User: What surface does this nanobody cover on its target, a DUF3846 domain-containing protein from Eubacteriales?

Target sequence: MMKNENTIKVLKIEPGKMPYEKEMVNDLEGIQAEVEGMFECVYLDNNCIAVVNEEGKLNGMELNRRIGNDIIAGPFFICGDSDDGEFISLTDEQMEVFASEFKDAPVFSGDEPEAQPRMIVTSFNY

Starting nanobody: QVQLVESGGGLVQAEGSLRLSCLVSGDNVRLRAIGWYRQAPGKQREFVARIIGGSIIDYADSVRGRFTISKDNSKKTLYLQMGSLQPEDTAVYYCRLDGPYNYWGQGTQVTVSS

Predicted complex (target, then binder):
Amino acid sequence: MMKNENTIKVLKIEPGKMPYEKEMVNDLEGIQAEVEGMFECVYLDNNCIAVVNEEGKLNGMELNRRIGNDIIAGPFFICGDSDDGEFISLTDEQMEVFASEFKDAPVFSGDEPEAQPRMIVTSFNY
Amino acid sequence: QVQLVESGGGLVQAEGSLRLSCLVSGDNVRLRAIGWYRQAPGKQREFVARIIGGSIIDYADSVRGRFTISKDNSKKTLYLQMGSLQPEDTAVYYCRLDGPYNYWGQGTQVTVSS
């Protein structure tokens, strides 16, 4: 019954820019292209996923937005999370919620604890 | 509380095989994005293989064609079948589960002798 979903509708969030709706290719290469490298999944409330570059801070990408207790570096997107664990399109309601939440691109100093790669933080003597 | 426990490591000769397991426990845990990483002495932890959902599988180039990742959702277990092992595959292998934050196991040692 379900259609083959070669593309999905997501909310794309780039450093310094307003979020925008985008269709993206829903396969490994498509996902890696959107976040510009290796990605990780941050599971959110409302059956949504933030798909982010897992090495963004280590690779020196521009700081983008806060999610929870972390600062995300580099471009990322929000998509839906199906019952089967696949990436799916956002509903119109989900799109509006996250577009509003991420509307403002904050300014980061770069000195925030959450802005530091884990390895740099652990090099401080404890 | 989510817990990941790796097993199946050991000492094996070059060209040998091993199968690693990662048992995931915890209430309401689903294996949506889960994979393997490894760390050799003096090196940074590196990606090995990952499954996301039922259809997206990725391998590091250094293991592609030699390693196979799989999972059994009913047993909440992730597997890594390692073949054609070489000394450079020697490392501690870690399981990682993506969630609201990353969950890591404590690792299992794989040692490949020449």
């Amino acid at each position: 019954m379900m259609k083959n979903e070669n593309t999905i509708k997501v909310l794309k969030i780039e450093p310094g820019k307003m979020p925008y709706e985008k269709e993206m290719v829903n396969d490994l290469e498509g996902i890696q292209a959107e976040v510009e490298g290796m990605f990780e999944c941050v599971y959110l409330d409302n059956n949504c996923i933030a798909v982010v570059n897992e090495e963004g801070k280590l690779n020196g990408m521009e700081l983008n937005r806060r999610i929870g207790n972390d600062i995300i570096a580099g471009p990322f997107f929000i998509c839906g999370d199906s019952d089967d664990g696949e990436f799916i399109s956002l509903t119109d309601e989900q799109m509006e919620v996250f577009a509003s939440e991420f509307k403002d691109a904050p300014v980061f100093s770069g000195d925030e604890p959450e802005a530091q790669p884990r390895m740099i933080v652990t090099s401080f003597n404890y | 509380q989510v817990q990941l426990v790796e097993s199946g490591g050991g000492l094996v000769q070059a060209e040998g095989s091993l199968r690693l397991s990662c048992l995931v426990s915890g209430d309401n845990v689903r294996l949506r994005a889960i994979g393997w990483y490894r760390q050799a002495p003096g090196k940074q932890r590196e990606f090995v293989a990952r499954i996301i959902g039922g259809s997206i599988i990725d391998y590091a180039d250094s293991v592609r064609g030699r390693f196979t990742i799989s999972k059994d959702n009913s047993k909440k277990t992730l597997y890594l079948q390692m073949g054609s092992l070489q000394p450079e595959d020697t490392a501690v292998y870690y399981c990682r589960l993506d969630g609201p934050y990353n969950y890591w196991g404590q690792g299992t040692q794989v040692t490949v002798s020449s």

Expert: It covers the target strand from F39 to Y43, a helix bearing L28 and Q32, the loop residue E54, and the stretch from D81 to F87. This surface mixes aromatic side chains with many acidic ones. Numbering is sequential along each chain, not an antibody scheme. All structures and effects here come from prediction, so real binding may differ.

User: One variant combines R to K at position 30 with I to V at position 52. In the binder, R30 in CDR1 grazes target D83, and I52 in CDR2 rests against target F39 and F87. What happens?

Expert: The pair is expected to enhance affinity, and this variant becomes the parent, the design to beat. K30 and V52 keep the same partners, while the backbone of binder G54 gains a hydrogen bond to target E86. The smaller valine may let CDR2 settle closer, though the substitutions come together and neither can take the credit.

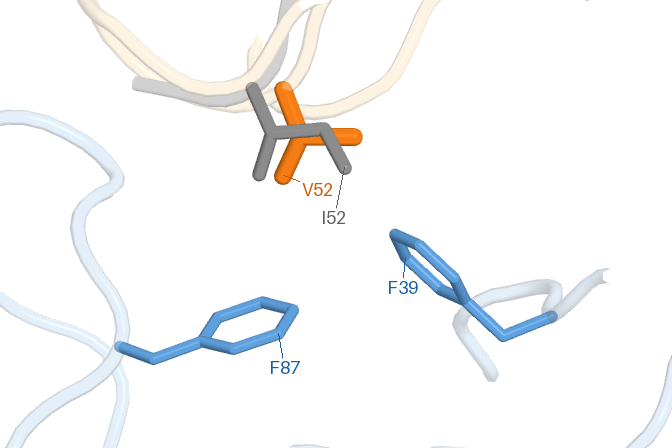
I to V at position 52 beside target F39 and F87, with the old side chain gray, the new one orange and target residues blue. These views use one predicted model apiece and draw its polar contacts as dashes; some don't hold up in repeat predictions, and the text doesn't count them.

User: What about A to S at position 33? This CDR1 alanine sits against target C41 and Y43.

Expert: It is predicted to be harmless but no improvement, so the parent stays. Serine touches the same residues, and binder K30 picks up a hydrogen bond to the backbone of target D83. There seems to be room for a small hydroxyl.

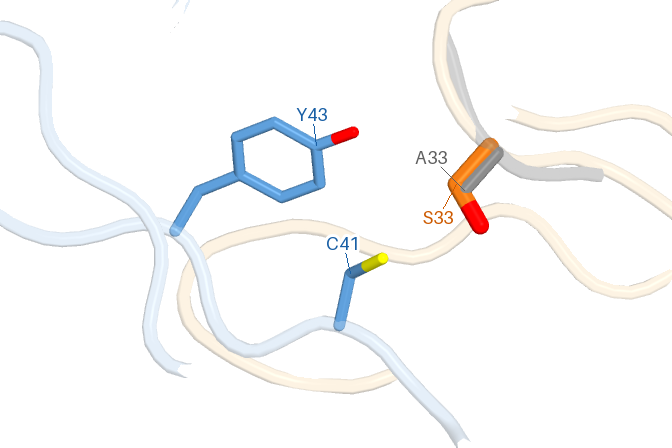
A to S at position 33, with target C41 and Y43.

User: In CDR3, D98 hydrogen-bonds to the backbone of target C41 and lies against C41 and Y43. How does D to N at position 98 fare?

Expert: It is expected to reduce affinity sharply and is dropped. The model finds no reliable binding arrangement, so there are no new contacts to read. Asparagine is nearly the same size as aspartate, which suggests that the charge or the two hydrogen-bond-accepting oxygens matter.

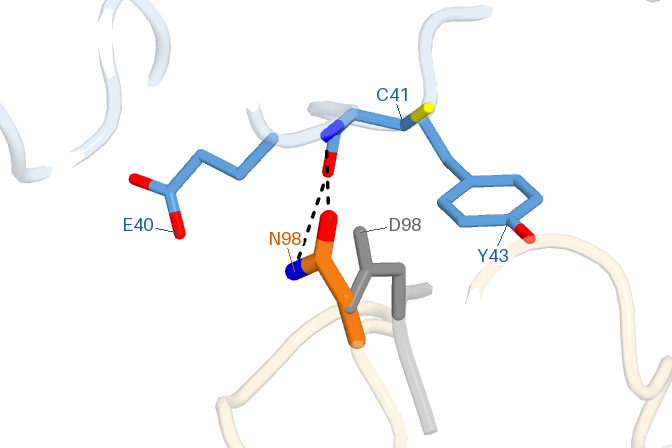
D to N at position 98, with target E40, C41 and Y43.

User: And D to T at position 58? That CDR2 aspartate touches target L28 and hydrogen-bonds to target Q32.

Expert: This variant is expected to be a much weaker binder, with no dependable placement on the target. Threonine is uncharged and branches close to the backbone, so it may fail to reach Q32. The parent keeps D58.

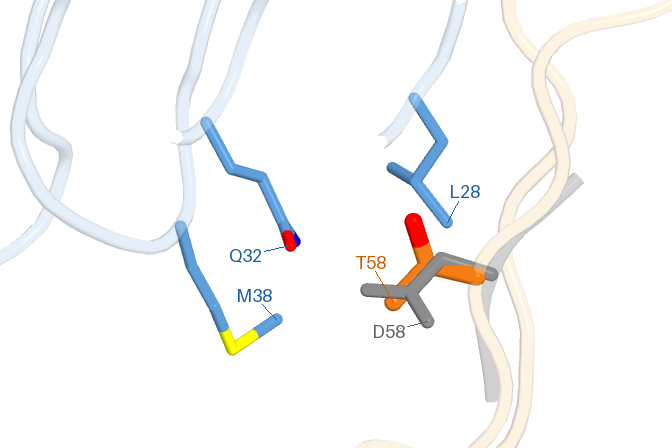
D to T at position 58, with target L28, Q32 and M38.

User: Suppose G to I at position 53 comes with P to D at position 100. Binder G53 brushes target D84, G85 and E86, and P100 brushes target V42 and Y43.

Expert: The combination is computed to be highly unfavorable and is set aside. No trustworthy complex emerges. Isoleucine could crowd the target, while aspartate removes a rigid proline and adds negative charge near an acidic surface. Either or both could be responsible.

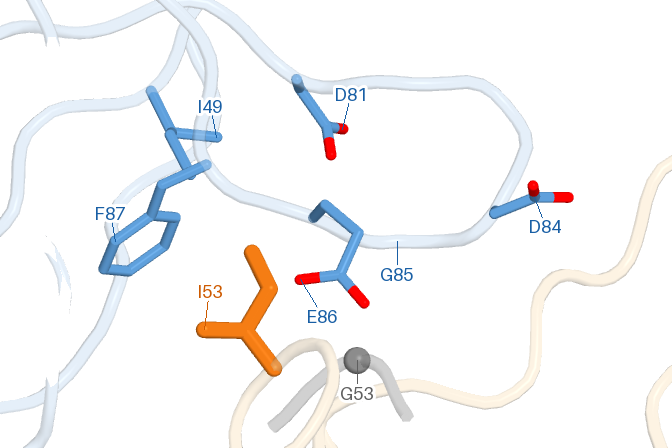
G to I at position 53, with target residues including D84, G85 and E86.

User: What does G to T at position 54 do? The binder's glycine bonds to target E86 through its backbone alone.

Expert: The substitution is predicted to be helpful and goes into the new parent. Threonine retains the backbone hydrogen bond and adds another to E86. Its hydroxyl suits a carboxylate partner, and that second bond probably explains the gain.

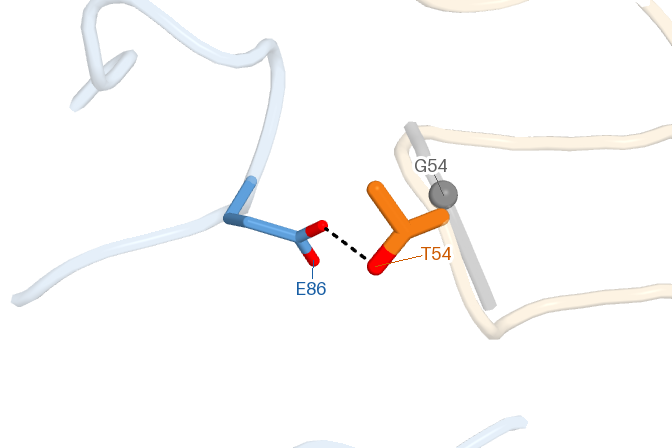
G to T at position 54, with target E86.

User: N102 in CDR3 hydrogen-bonds to target E40. What comes of N to L at position 102?

Expert: It is computed to be roughly neutral and is not carried forward. Leucine lies against E40 without a hydrogen bond. The parent's salt bridge from binder R96 to E40 also disappears, as does the packing of binder Y37 against target E54. The contacts don't explain why these losses cost so little.

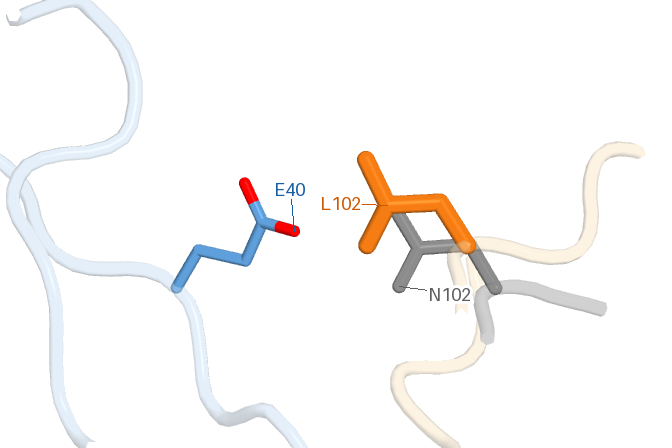
N to L at position 102, with target E40.

User: How about D to R at position 98, replacing the aspartate that meets target C41 and Y43?

Expert: That is predicted to be very harmful, and the parent stands. The model cannot place this variant with confidence. A positive charge might seem suited to an acidic target, but arginine probably cannot reproduce aspartate's short-range bond to the backbone.

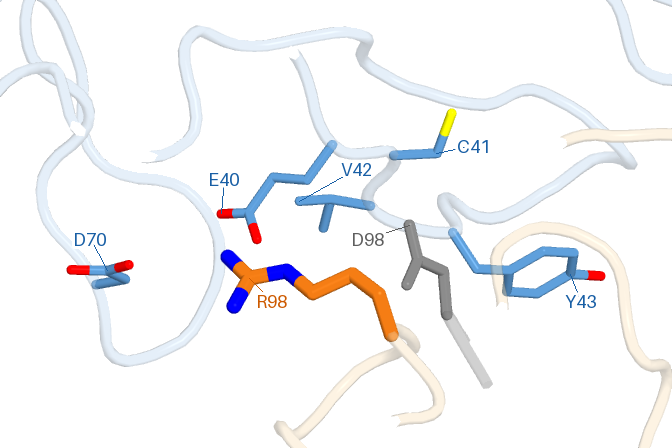
D to R at position 98, with target residues including E40, C41 and Y43.

User: And D to G at position 98, removing the side chain from that same C41 and Y43 site?

Expert: A large drop in affinity is expected, again without a credible complex, so D98 stays. Glycine adds no bulk, so crowding alone cannot account for all three results here. Each replacement removes the carboxylate, which appears to be what this spot needs.

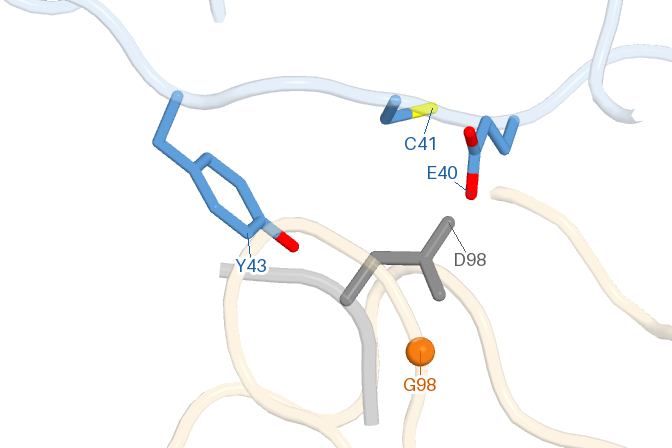
D to G at position 98, with target E40, C41 and Y43.

User: Take G to A at position 53, where the glycine lightly touches target D84, G85 and E86.

Expert: Predicted affinity is about unchanged, and the parent keeps its glycine. Alanine rests against E86. A methyl group apparently fits but offers little.

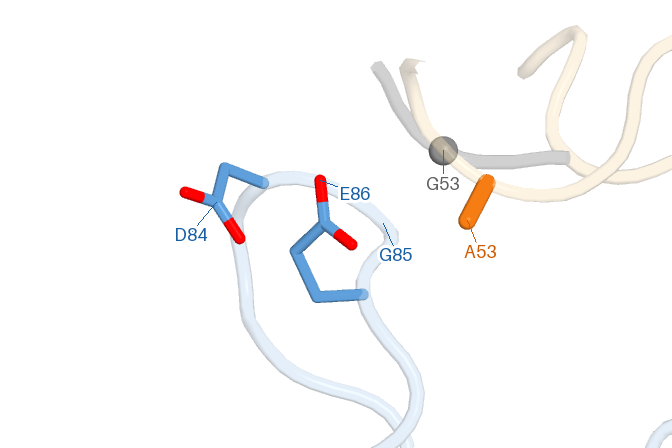
G to A at position 53, with target D84, G85 and E86.

User: Another variant has I to N at position 56 and G to Y at position 99. Binder I56 contacts target L28, and G99 makes a backbone-to-backbone hydrogen bond with target Y43. What is the result?

Expert: It is expected to be a far weaker binder and is discarded. Its position on the target is too uncertain to give contacts. Asparagine may spoil a hydrophobic patch, and tyrosine may disturb the backbone pairing, but this variant cannot separate the two.

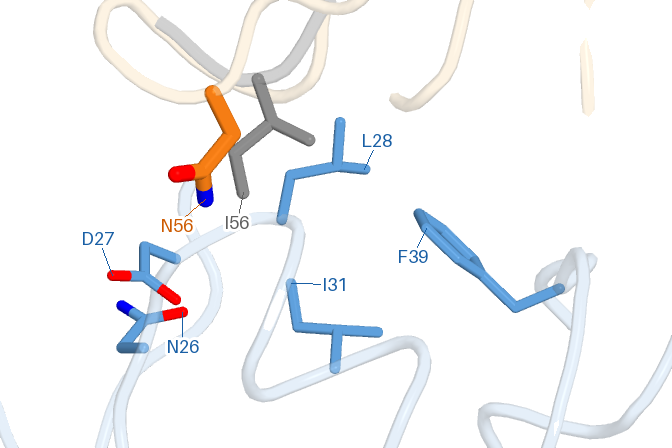
I to N at position 56, with target residues including L28, I31 and F39.

User: What if V to I at position 52 restores the starting residue? The binder's valine sits against target F39 and F87.

Expert: The reversal is computed to be strongly unfavorable, so valine remains. Isoleucine touches both rings, yet binder Y37 loses its packing against target E54, and binder R96 loses its salt bridge to target E40. One extra methylene may nudge the nanobody enough to loosen contacts elsewhere. This supports valine in the present parent, though it does not show how much valine contributed before T54 arrived.

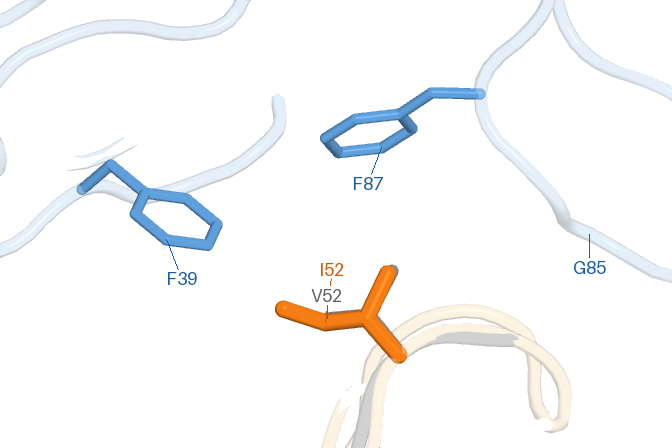
V to I at position 52, with target F39, G85 and F87.

User: R32 in CDR1 forms a salt bridge with target D81 and lies against Y43, D81 and G85. How does R to K at position 32 compare?

Expert: Lysine is expected to enhance affinity, making this the new parent. It preserves those contacts, adds one with target D83, and hydrogen-bonds to the backbone of target S82. Its compact charged tip probably fits this acidic turn better than arginine's broad, flat group.

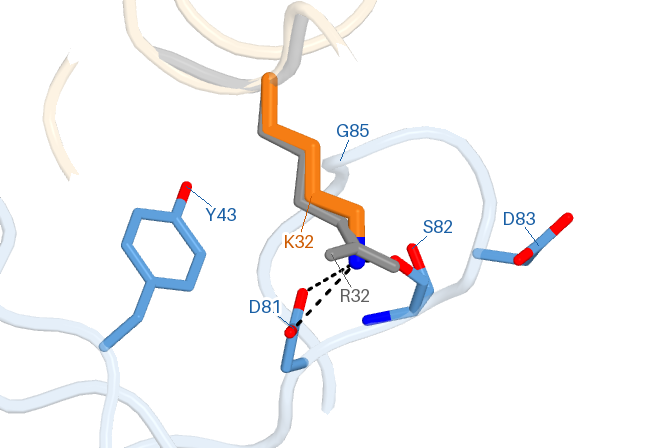
R to K at position 32, with target Y43, D81, S82, D83 and G85.

User: What about G to W at position 99, where the binder's backbone pairs with that of target Y43?

Expert: It is predicted to be severely harmful and is not kept. Tryptophan lies against Y43, but the backbone bond is gone and the nanobody shifts. Binder D98 loses its hold on target C41, and binder N102 its hydrogen bond to target E40. New contacts from binder R50 to E40 and V52 to C41 do not appear to compensate. The bulky ring likely pushes CDR3 away from the strand.

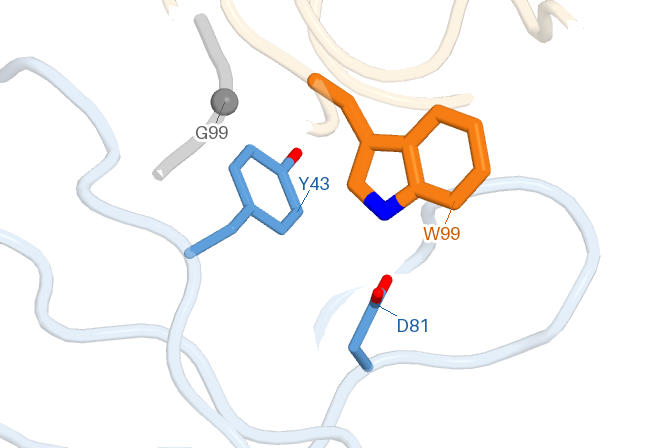
G to W at position 99, with target Y43 and D81.

User: Consider G to K at position 53 with G to I at position 99. The first glycine skims target D84 to E86, and the second bonds to the Y43 backbone.

Expert: Together they are expected to reduce affinity greatly, leaving the parent in place. No convincing complex is found. Crowding at position 99 would fit the tryptophan result, but the lysine may also contribute.

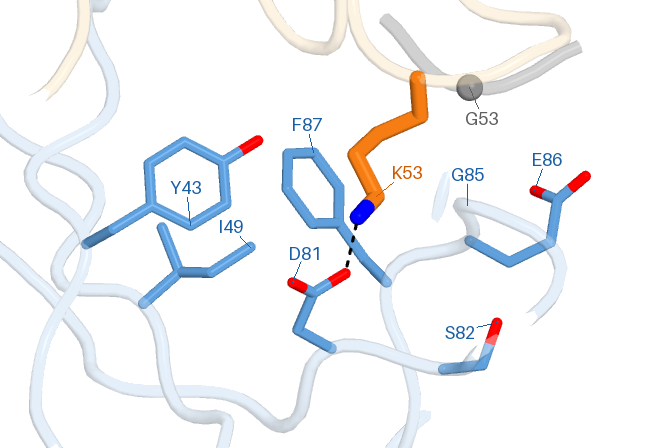
G to K at position 53, with target residues including D81, G85 and E86.

User: R96 in CDR3 makes salt bridges with target E40 and E54. What follows from R to Y at position 96?

Expert: The substitution is computed to be very unfavorable, so arginine stays. The model gives no reliable docking. Tyrosine cannot balance two neighboring carboxylates, and losing that positive charge is the likely cause.

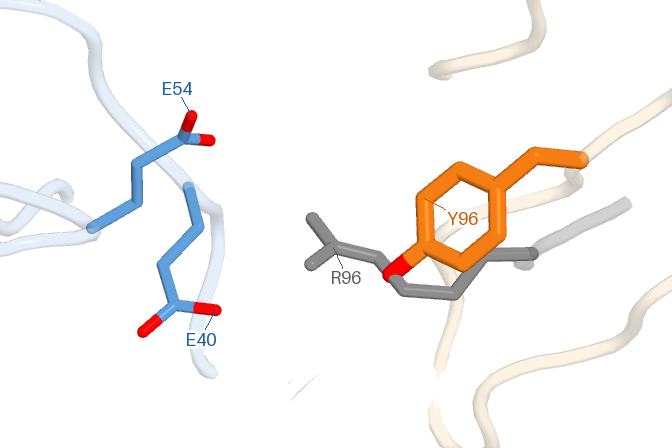
R to Y at position 96, with target E40 and E54.

User: Which design comes out best overall?

Expert: The one carrying K30, K32, V52 and T54. It has a confidently modelled interface and is expected to be a much stronger binder than the start.

Final nanobody: QVQLVESGGGLVQAEGSLRLSCLVSGDNVKLKAIGWYRQAPGKQREFVARIVGTSIIDYADSVRGRFTISKDNSKKTLYLQMGSLQPEDTAVYYCRLDGPYNYWGQGTQVTVSS

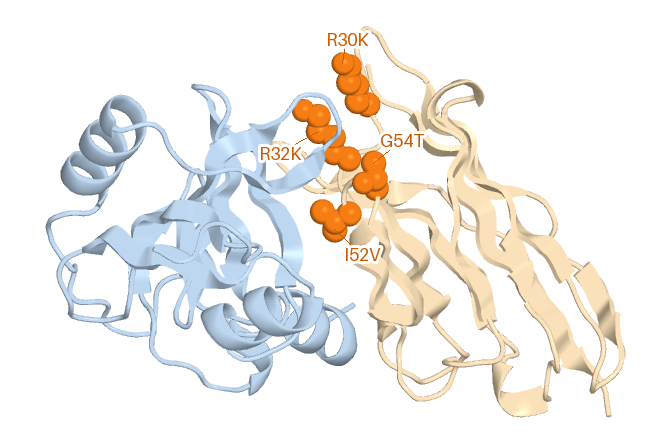
The final complex, with the target pale blue, the binder pale orange and side chains that differ from the start as orange spheres.

User: So what does this target want from a binder?

Expert: The predictions favor a close fit along the target's F39 to Y43 strand, with binder D98 bonding to the C41 backbone and G99 pairing with Y43. Around it they favor positive charges facing the target's acids: R96 between E40 and E54, and K32 at D81. In CDR2 they favor a compact valine at 52 against F39 and F87, a threonine at 54 bonding to E86, and an aspartate at 58 reaching Q32.

Binder Y37, F47, R50 and I56 also line the modelled interface, though none is tested alone. Serine at 33, alanine at 53 and leucine at 102 appear tolerated without benefit. The predictions argue against replacing D58, R96 or D98 and against added bulk at 52 or 99. Large residues at 53 are also suspect, although they appear only alongside other substitutions.